The target was a DUF4031 domain-containing protein from Propionibacteriales: MTVYVDDYRTEARVGHLTARWSHLMADSVAELVAFAGRLGLQPAWLQDKPGGVHFDVTDPTRTEAIRLGAVPIRCRSEEWRRVVDEARQQHSGPRRPRRYPVEPG

The starting binder was an antibody Fv: VH: EVQLVESGGDLVKPGGSLRLSCVASGFTFSDYAMSWVRQIPEKRLEWVATINTNGSNIYYVDAVKGRFTISRDNAKNTLYLQMNSLRAEDTAIYYCTRTVTPESLFDYWGQGTLVTVSS VL: EIVMTQTHKFMSTSVGDRVNITCKASQDVDNYLAWYQQKPGQAPKLLIYWADSLATGVPSRFSGSGSGTDFTFTISSLEPEDVAVYYCQQGYLFYTFGGGTKLEIK

This is the structural model for those sequences.
């Protein structure tokens, strides 16, 4: 049972917060949500998308995730592809559209 | 037996400051997020602030941002709320709570400490 | 902000009767919904989590149902000791509480 955080670390502005963002993913949605809770992330911030179920995390949150046992993975690596493929399988499919707020930092 | 014991509630004038403390026992304090929740007597409950296990993520209700600071000392099993620039509307019973994730709720509550802000 | 509305501030019901207390969220909160009981002079006590799961030590006459925006708390057969104020609370995006429903004996 493993949680992963990539090194996307790409600058983006969401609302009034400008930060570098990466993706937190896991072997299951339940593990992802539980781990995100330990980080203090809100359930509403879960991104349930066809591209893969994840949380968006800032650099400080990424650092804390690694300290708590998340496995760092490199974007576009073979390991990353495997993790993303698993995250894509977790997507719940088309349902009522939701608005997902982004981590305020 | 889980116990949360608040202290530091007092009568203060508007603009004053107070520091609330909550000593925890009966569980591994550092494994849990902690929150302050307040209640005006006979009125609704309002979440005030949450701090995660090590203080790396902290959130406040908008009404207290910039005036209140939540903190914790895991070596002393103690949660704090520093309240500055107090207003009449901050008058409430302040509860120390254990925050449970991923359930996103408060499973244990202290007895509360009364803060009264009055001229 | 997610607003939680408990339409009935007061309810009066006879001992032994079924009680239903409703709670509505201003937006979808999935199943991140808790119910609390508060008796005079006491802190709130957790009864239900994840909308329908019973907290440890809570009598089986209490139950919860619903998801999304519409939630119901049920006491299957009212006991005298169940006189209290009942609050719902969403945990989907931070935390907000309903205004409470005070339950009284007829």
């Amino acid at each position: 049972m493993t949680v992963y955080v990539d090194d996307y670390r790409t600058e983006a502005r969401v609302g009034h917060l400008t930060a570098r963002w990466s993706h937190l993913m896991a072997d299951s949605v339940a593990e992802l949500v539980a781990f995100a809770g330990r980080l203090g992330l809100q359930p509403a911030w879960l991104q349930d998308k066809p591209g893969g179920v994840h949380f968006d995390v800032t650099d400080p949150t990424r650092t804390e995730a690694i300290r708590l046992g998340a496995v760092p993975i490199r974007c576009r690596s073979e390991e990353w592809r495997r993790v993303v493929d698993e995250a894509r399988q977790q997507h719940s499919g088309p349902r009522r559209p939701r608005r997902y707020p982004v981590e305020p930092g | 037996e889980v116990q949360l014991v608040e202290s530091g509630g007092d009568l203060v004038k508007p603009g004053g400051s107070l520091r609330l403390s909550c000593v925890a026992s009966g569980f591994t304090f550092s494994d849990y997020a902690m929150s302050w929740v307040r209640q005006i007597p006979e009125k609704r409950l309002e979440w005030v602030a949450t701090i995660n296990t090590n203080g790396s993520n902290i959130y406040y209700v908008d009404a207290v941002k910039g005036r209140f600071t939540i903190s914790r000392d895991n070596a002393k099993n103690t949660l704090y709320l520093q309240m500055n620039s107090l207003r009449a509307e901050d008058t409430a019973i302040y509860y120390c709570t254990r925050t449970v994730t991923p359930e996103s709720l408060f499973d244990y509550w202290g007895q509360g400490t009364l803060v009264t802000v009055s001229s | 902000e997610i607003v939680m509305t408990q339409t009935h501030k007061f309810m009066s019901t006879s001992v032994g009767d079924r009680v239903n207390i409703t709670c509505k969220a201003s937006q979808d909160v999935d199943n991140y919904l808790a119910w609390y009981q508060q008796k005079p002079g006491q802190a709130p006590k957790l009864l239900i989590y994840w909308a329908d799961s019973l907290a440890t030590g809570v009598p089986s006459r209490f139950s919860g149902s619903g998801s999304g925006t519409d939630f119901t708390f049920t006491i299957s057969s009212l006991e005298p000791e169940d006189v209290a104020v009942y609050y719902c609370q969403q945990g989907y995006l931070f935390y907000t509480f309903g205004g409470g429903t005070k339950l009284e004996i007829k």

The site centered on the target's stretch from V33 to W45, two helical segments joined by a short loop, with E64 nearby. VH met V33, A34, G37, the backbone of L39 and G40, and E64, while VL covered Q42, P43 and A44. Both chains touched W45. Binder residues carry a VH or VL prefix, target residues carry none, and numbering is sequential along each chain. All structures and mutation effects were inferred from computational predictions, not measured.

The first mutant combined VH T101W and VH P102L in CDR-H3, where the threonine had rested on G37 and the proline on V33 and A34. It was computed to be strongly unfavorable relative to the start. The binder could no longer be placed reliably, perhaps because the enlarged loop tip fitted poorly against the helix.

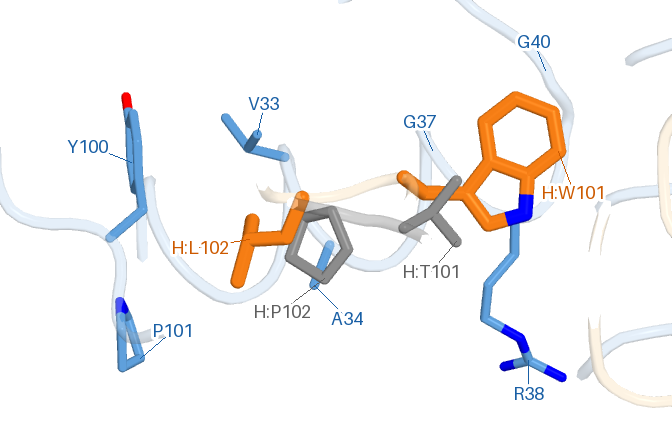
VH T101W and VH P102L near target V33, A34 and G37, with old side chains gray, new ones orange and target residues blue. The close-ups each come from a single predicted structure, whose polar contacts are dashed; the description keeps to bonds found in a majority of the models.

VH Y59I and VL L93V came next. The CDR-H2 tyrosine had hydrogen-bonded to the G40 backbone and lain against G40 and W45, while the CDR-L3 leucine had touched Q42, A44 and W45. The pair was computed to be highly unfavorable, and no dependable binding mode emerged. Shorter, beta-branched side chains may have uncovered W45, and isoleucine had no hydroxyl to offer G40.

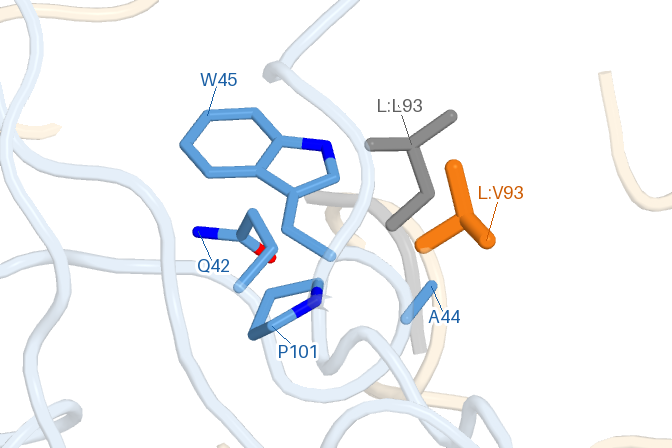
VL L93V beside target Q42, A44 and W45.

Another mutant carried VH N54R, VH S56G and VH S104A. The asparagine had hydrogen-bonded to E64, and the serines had grazed E64 and P43, respectively. This combination was computed to be very unfavorable and left the complex uncertain. Although arginine complements glutamate in charge, it may have been too long here, and glycine may have loosened CDR-H2.

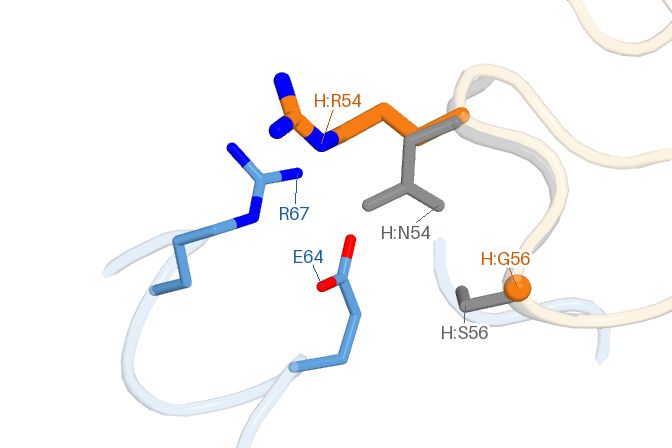
VH N54R and VH S56G near target E64 and R67.

VH P102D replaced the proline on V33 and A34, while VL Y32F removed the hydroxyl from a CDR-L1 ring lying on P43. Their computed effect was strongly unfavorable, with no reliable placement of the binder. Putting a charge against small nonpolar side chains was a plausible cost, though the missing hydroxyl could also have mattered.

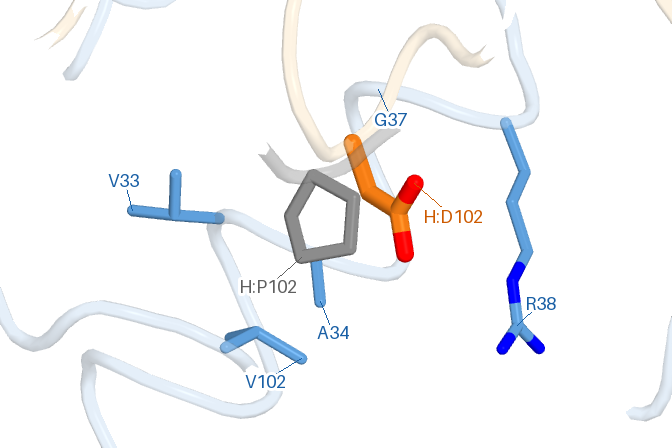
VH P102D beside target V33 and A34.

VH S56D, VH T101F and VL L93N altered the serine at the edge of E64, the threonine on G37 and the leucine spanning Q42, A44 and W45. Together they were computed to be unfavorable by a wide margin. The phenylalanine reached A34 as well as G37, but the aspartate put a negative charge near E64, and the asparagine retained only A44. Repulsion and lost packing probably outweighed the added contact.

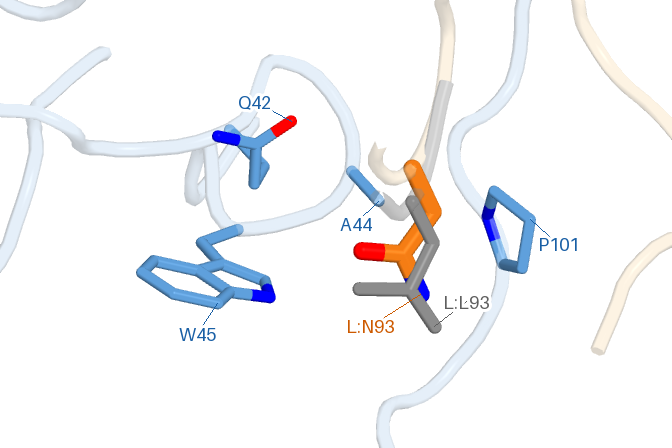
VL L93N with target Q42, A44 and W45.

VH T101W, at the G37 contact, was then paired with VL L93D, at the leucine over Q42, A44 and W45. The computed result was highly unfavorable. The binder shifted, with tryptophan lying on G37 and R38 and aspartate touching only A44. A short, charged side chain seemed a poor partner for the W45 ring, although either mutation could have driven the shift.

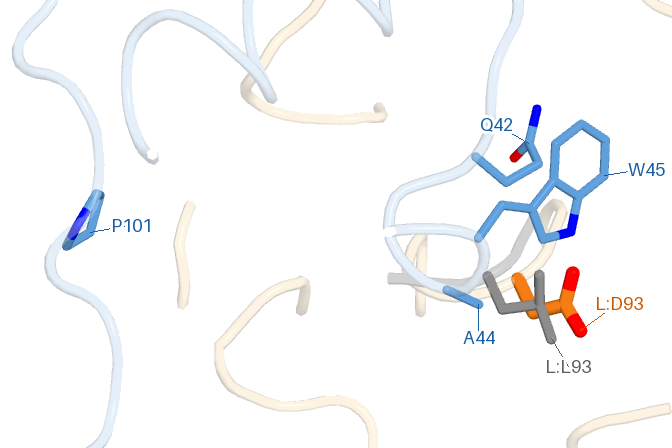
VL L93D with target Q42, A44 and W45.

Within CDR-H2, VH T53Q changed a residue without a persistent target contact, and VH N57H changed one hydrogen-bonded to the L39 backbone. This mutant was computed to be very unfavorable. No trustworthy arrangement remained to explain why, though larger side chains may have crowded the loop.

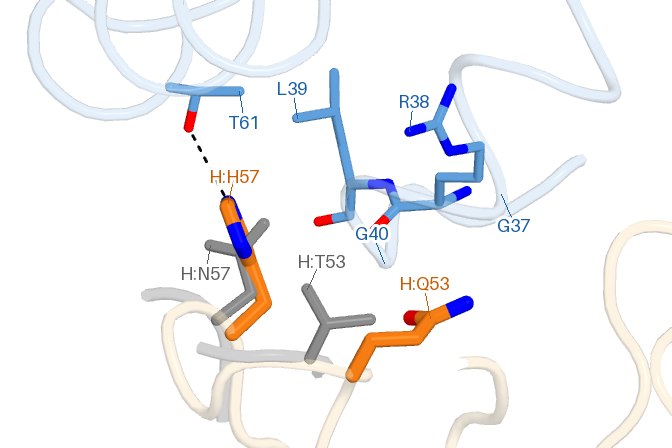
VH T53Q and VH N57H near target R38, L39 and G40.

VH S56L and VH S104V made nonpolar residues of the serines that had brushed E64 and P43. The change was computed to be strongly unfavorable. Leucine settled on P60 and T61 and valine on P43, but VL L93 lost contact with W45. Packing at the margins apparently came at the expense of the central fit.

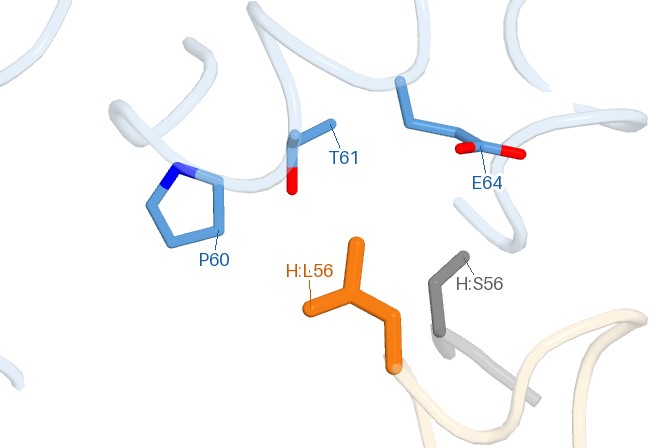
VH S56L near target P60, T61 and E64.

VH N57S shortened the residue bonded to the L39 backbone, and VL Y92H swapped the ring lying on P43 and A44. The pair was computed to be favorable and became the best design so far. Serine only skimmed L39 and G40, while histidine preserved both the packing and a backbone-to-backbone hydrogen bond with A44. These contacts did not explain the gain, but they suggested that the asparagine's bond was dispensable.

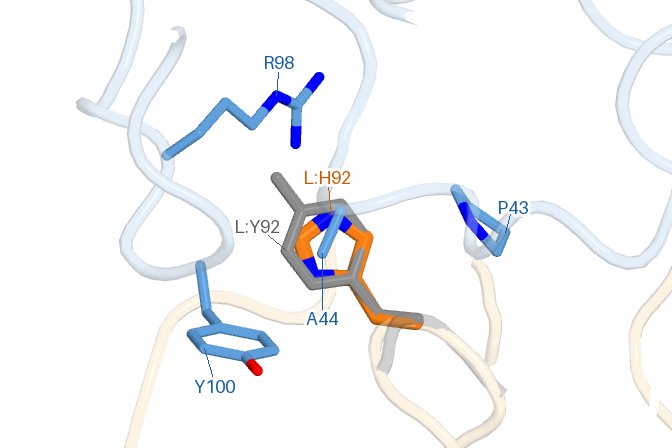
VL Y92H beside target P43 and A44.

On that background came VH S56K, VH S57V and VL F94H. The first serine now packed against E64, the second skimmed L39 and G40, and the phenylalanine lay on Q42 and W45, with a backbone hydrogen bond to Q42. Against the best design so far, the set was computed to be highly unfavorable. The binding mode became uncertain, possibly because a smaller, more polar ring suited W45 poorly, though the VH mutations could have contributed.

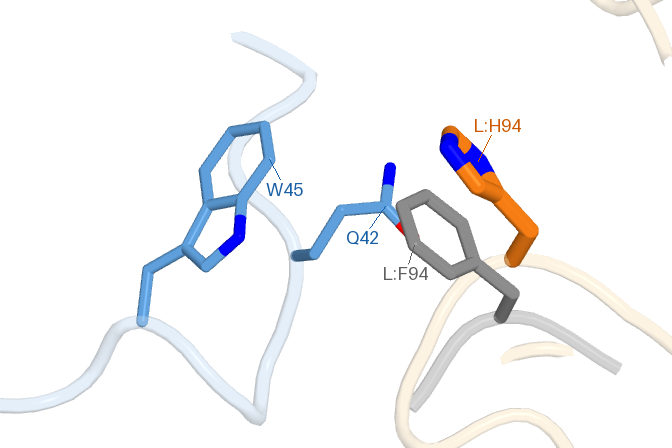
VL F94H beside target Q42 and W45.

VH S104N lengthened the serine that grazed P43, while VL H92Y restored tyrosine over P43 and A44. Computed to be favorable, this mutant became the best design so far, differing from the start by VH N57S and VH S104N. The binder shifted, asparagine packed against P43, and VH Y59 regained packing on G40. Because the restored tyrosine made the same contacts as histidine, the asparagine's extra reach was a plausible, though unisolated, source of the gain.

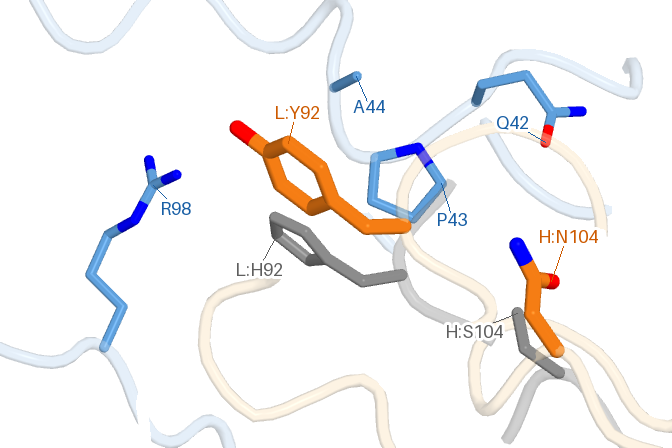
VH S104N and VL H92Y near target Q42, P43 and A44.

The reversions VH S57N and VH N104S, beside L39 and on P43 respectively, were combined with VL L93I at the contact with Q42, A44 and W45. The outcome was computed to be very unfavorable. The bond to L39 returned, but serine scarcely reached P43 and isoleucine held only A44. VH N52 also lost a hydrogen bond to the R38 backbone, VH S56 its packing on E64, and VH Y59 its packing on G40. Branching close to the backbone may have limited isoleucine's reach, although the reversions clouded the comparison.

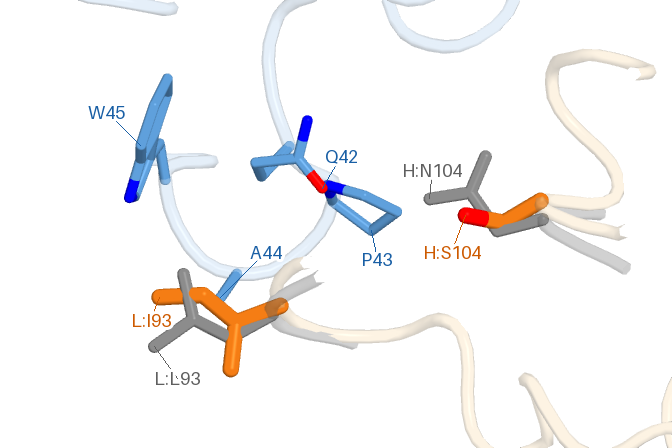
VL L93I and VH N104S with target Q42, P43, A44 and W45.

The next mutant joined VH T99F, VL N31K and VL L93Y. The threonine had made no lasting target contact, the asparagine had brushed R98, and the leucine had covered Q42, A44 and W45. The trio was computed to be favorable and was carried forward in the best design so far. Tyrosine kept the leucine's partners, the binder shifted, and VL Y95 gained packing and a hydrogen bond with Q42. An aromatic ring probably suited this patch. Neither the phenylalanine nor the lysine touched the target steadily, but both could have acted indirectly.

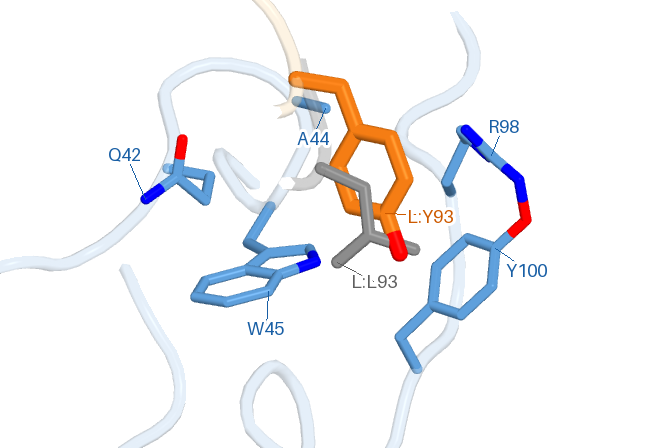
VL L93Y with target Q42, A44 and W45.

VH S56L and VH P102A replaced the serine against E64 and the proline against V33 and A34. Their effect was computed to be strongly unfavorable. Leucine made only glancing contact with E64, and alanine had no stable partner. The proline ring had probably supplied both nonpolar surface and loop rigidity.

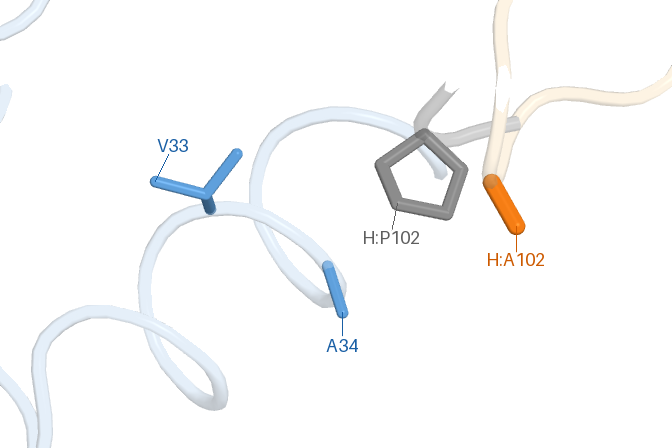
VH P102A beside target V33 and A34.

VH Y59R and VL Y92N exchanged two tyrosines, the former bonded to the G40 backbone and resting on G40 and W45, the latter covering P43 and A44. This mutant was computed to be highly unfavorable and could not be positioned with confidence. Losing broad aromatic surfaces on both chains was a likely reason.

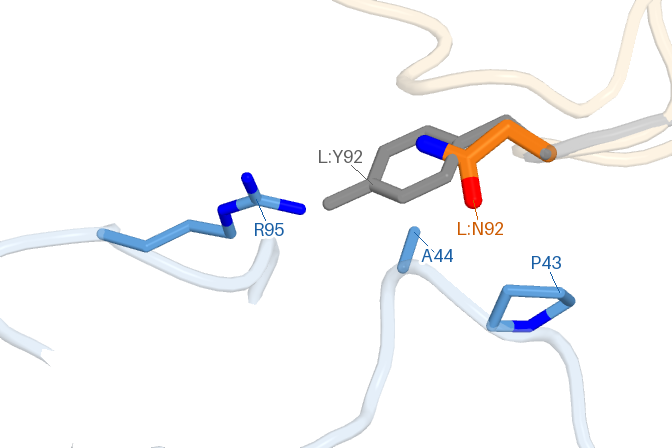
VL Y92N, laid onto the earlier design's pose, near target P43 and A44.

The best design overall carried VH N57S, VH T99F, VH S104N, VL N31K and VL L93Y. It had a confidently predicted interface and was computed to be far more favorable than the start.

Its sequence was: VH: EVQLVESGGDLVKPGGSLRLSCVASGFTFSDYAMSWVRQIPEKRLEWVATINTNGSSIYYVDAVKGRFTISRDNAKNTLYLQMNSLRAEDTAIYYCTRFVTPENLFDYWGQGTLVTVSS VL: EIVMTQTHKFMSTSVGDRVNITCKASQDVDKYLAWYQQKPGQAPKLLIYWADSLATGVPSRFSGSGSGTDFTFTISSLEPEDVAVYYCQQGYYFYTFGGGTKLEIK

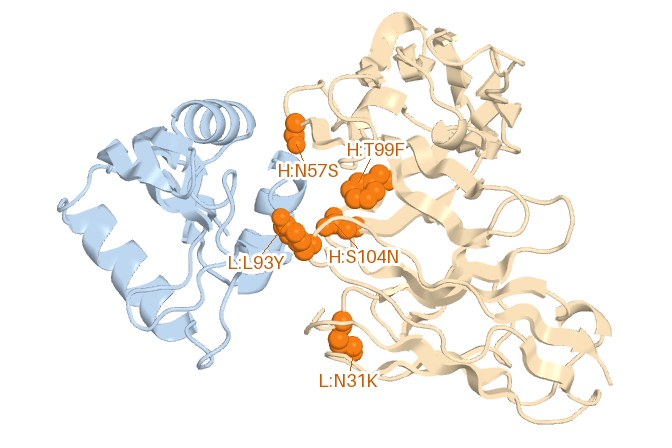
The whole final complex, with the target pale blue, the binder pale orange and side chains that differ from the start as orange spheres.

The predictions favored aromatic cover from G40 to W45: VH Y59 on G40 and W45, VL Y32 and VL Y92 on P43, and VL Y93 and VL F94 on Q42 and W45. Hydrogen bonds supported this packing, from VH Y59 to G40, VL Y92 to A44, and VL F94 and VL Y95 to Q42. Around that core, the predictions preferred compact residues, with VH T101 and VH P102 against the V33 to G37 helix, neutral polar VH N54 and VH S56 at E64, VH S57 beside L39, and VH N104 on P43. Since mutations always came in groups, these preferences remained inferences. The changes to avoid appeared to be bulk at VH 101, loss of the VH 102 proline, charged or large nonpolar residues facing E64, short polar or beta-branched residues at VL 93, and removal of the core aromatic rings.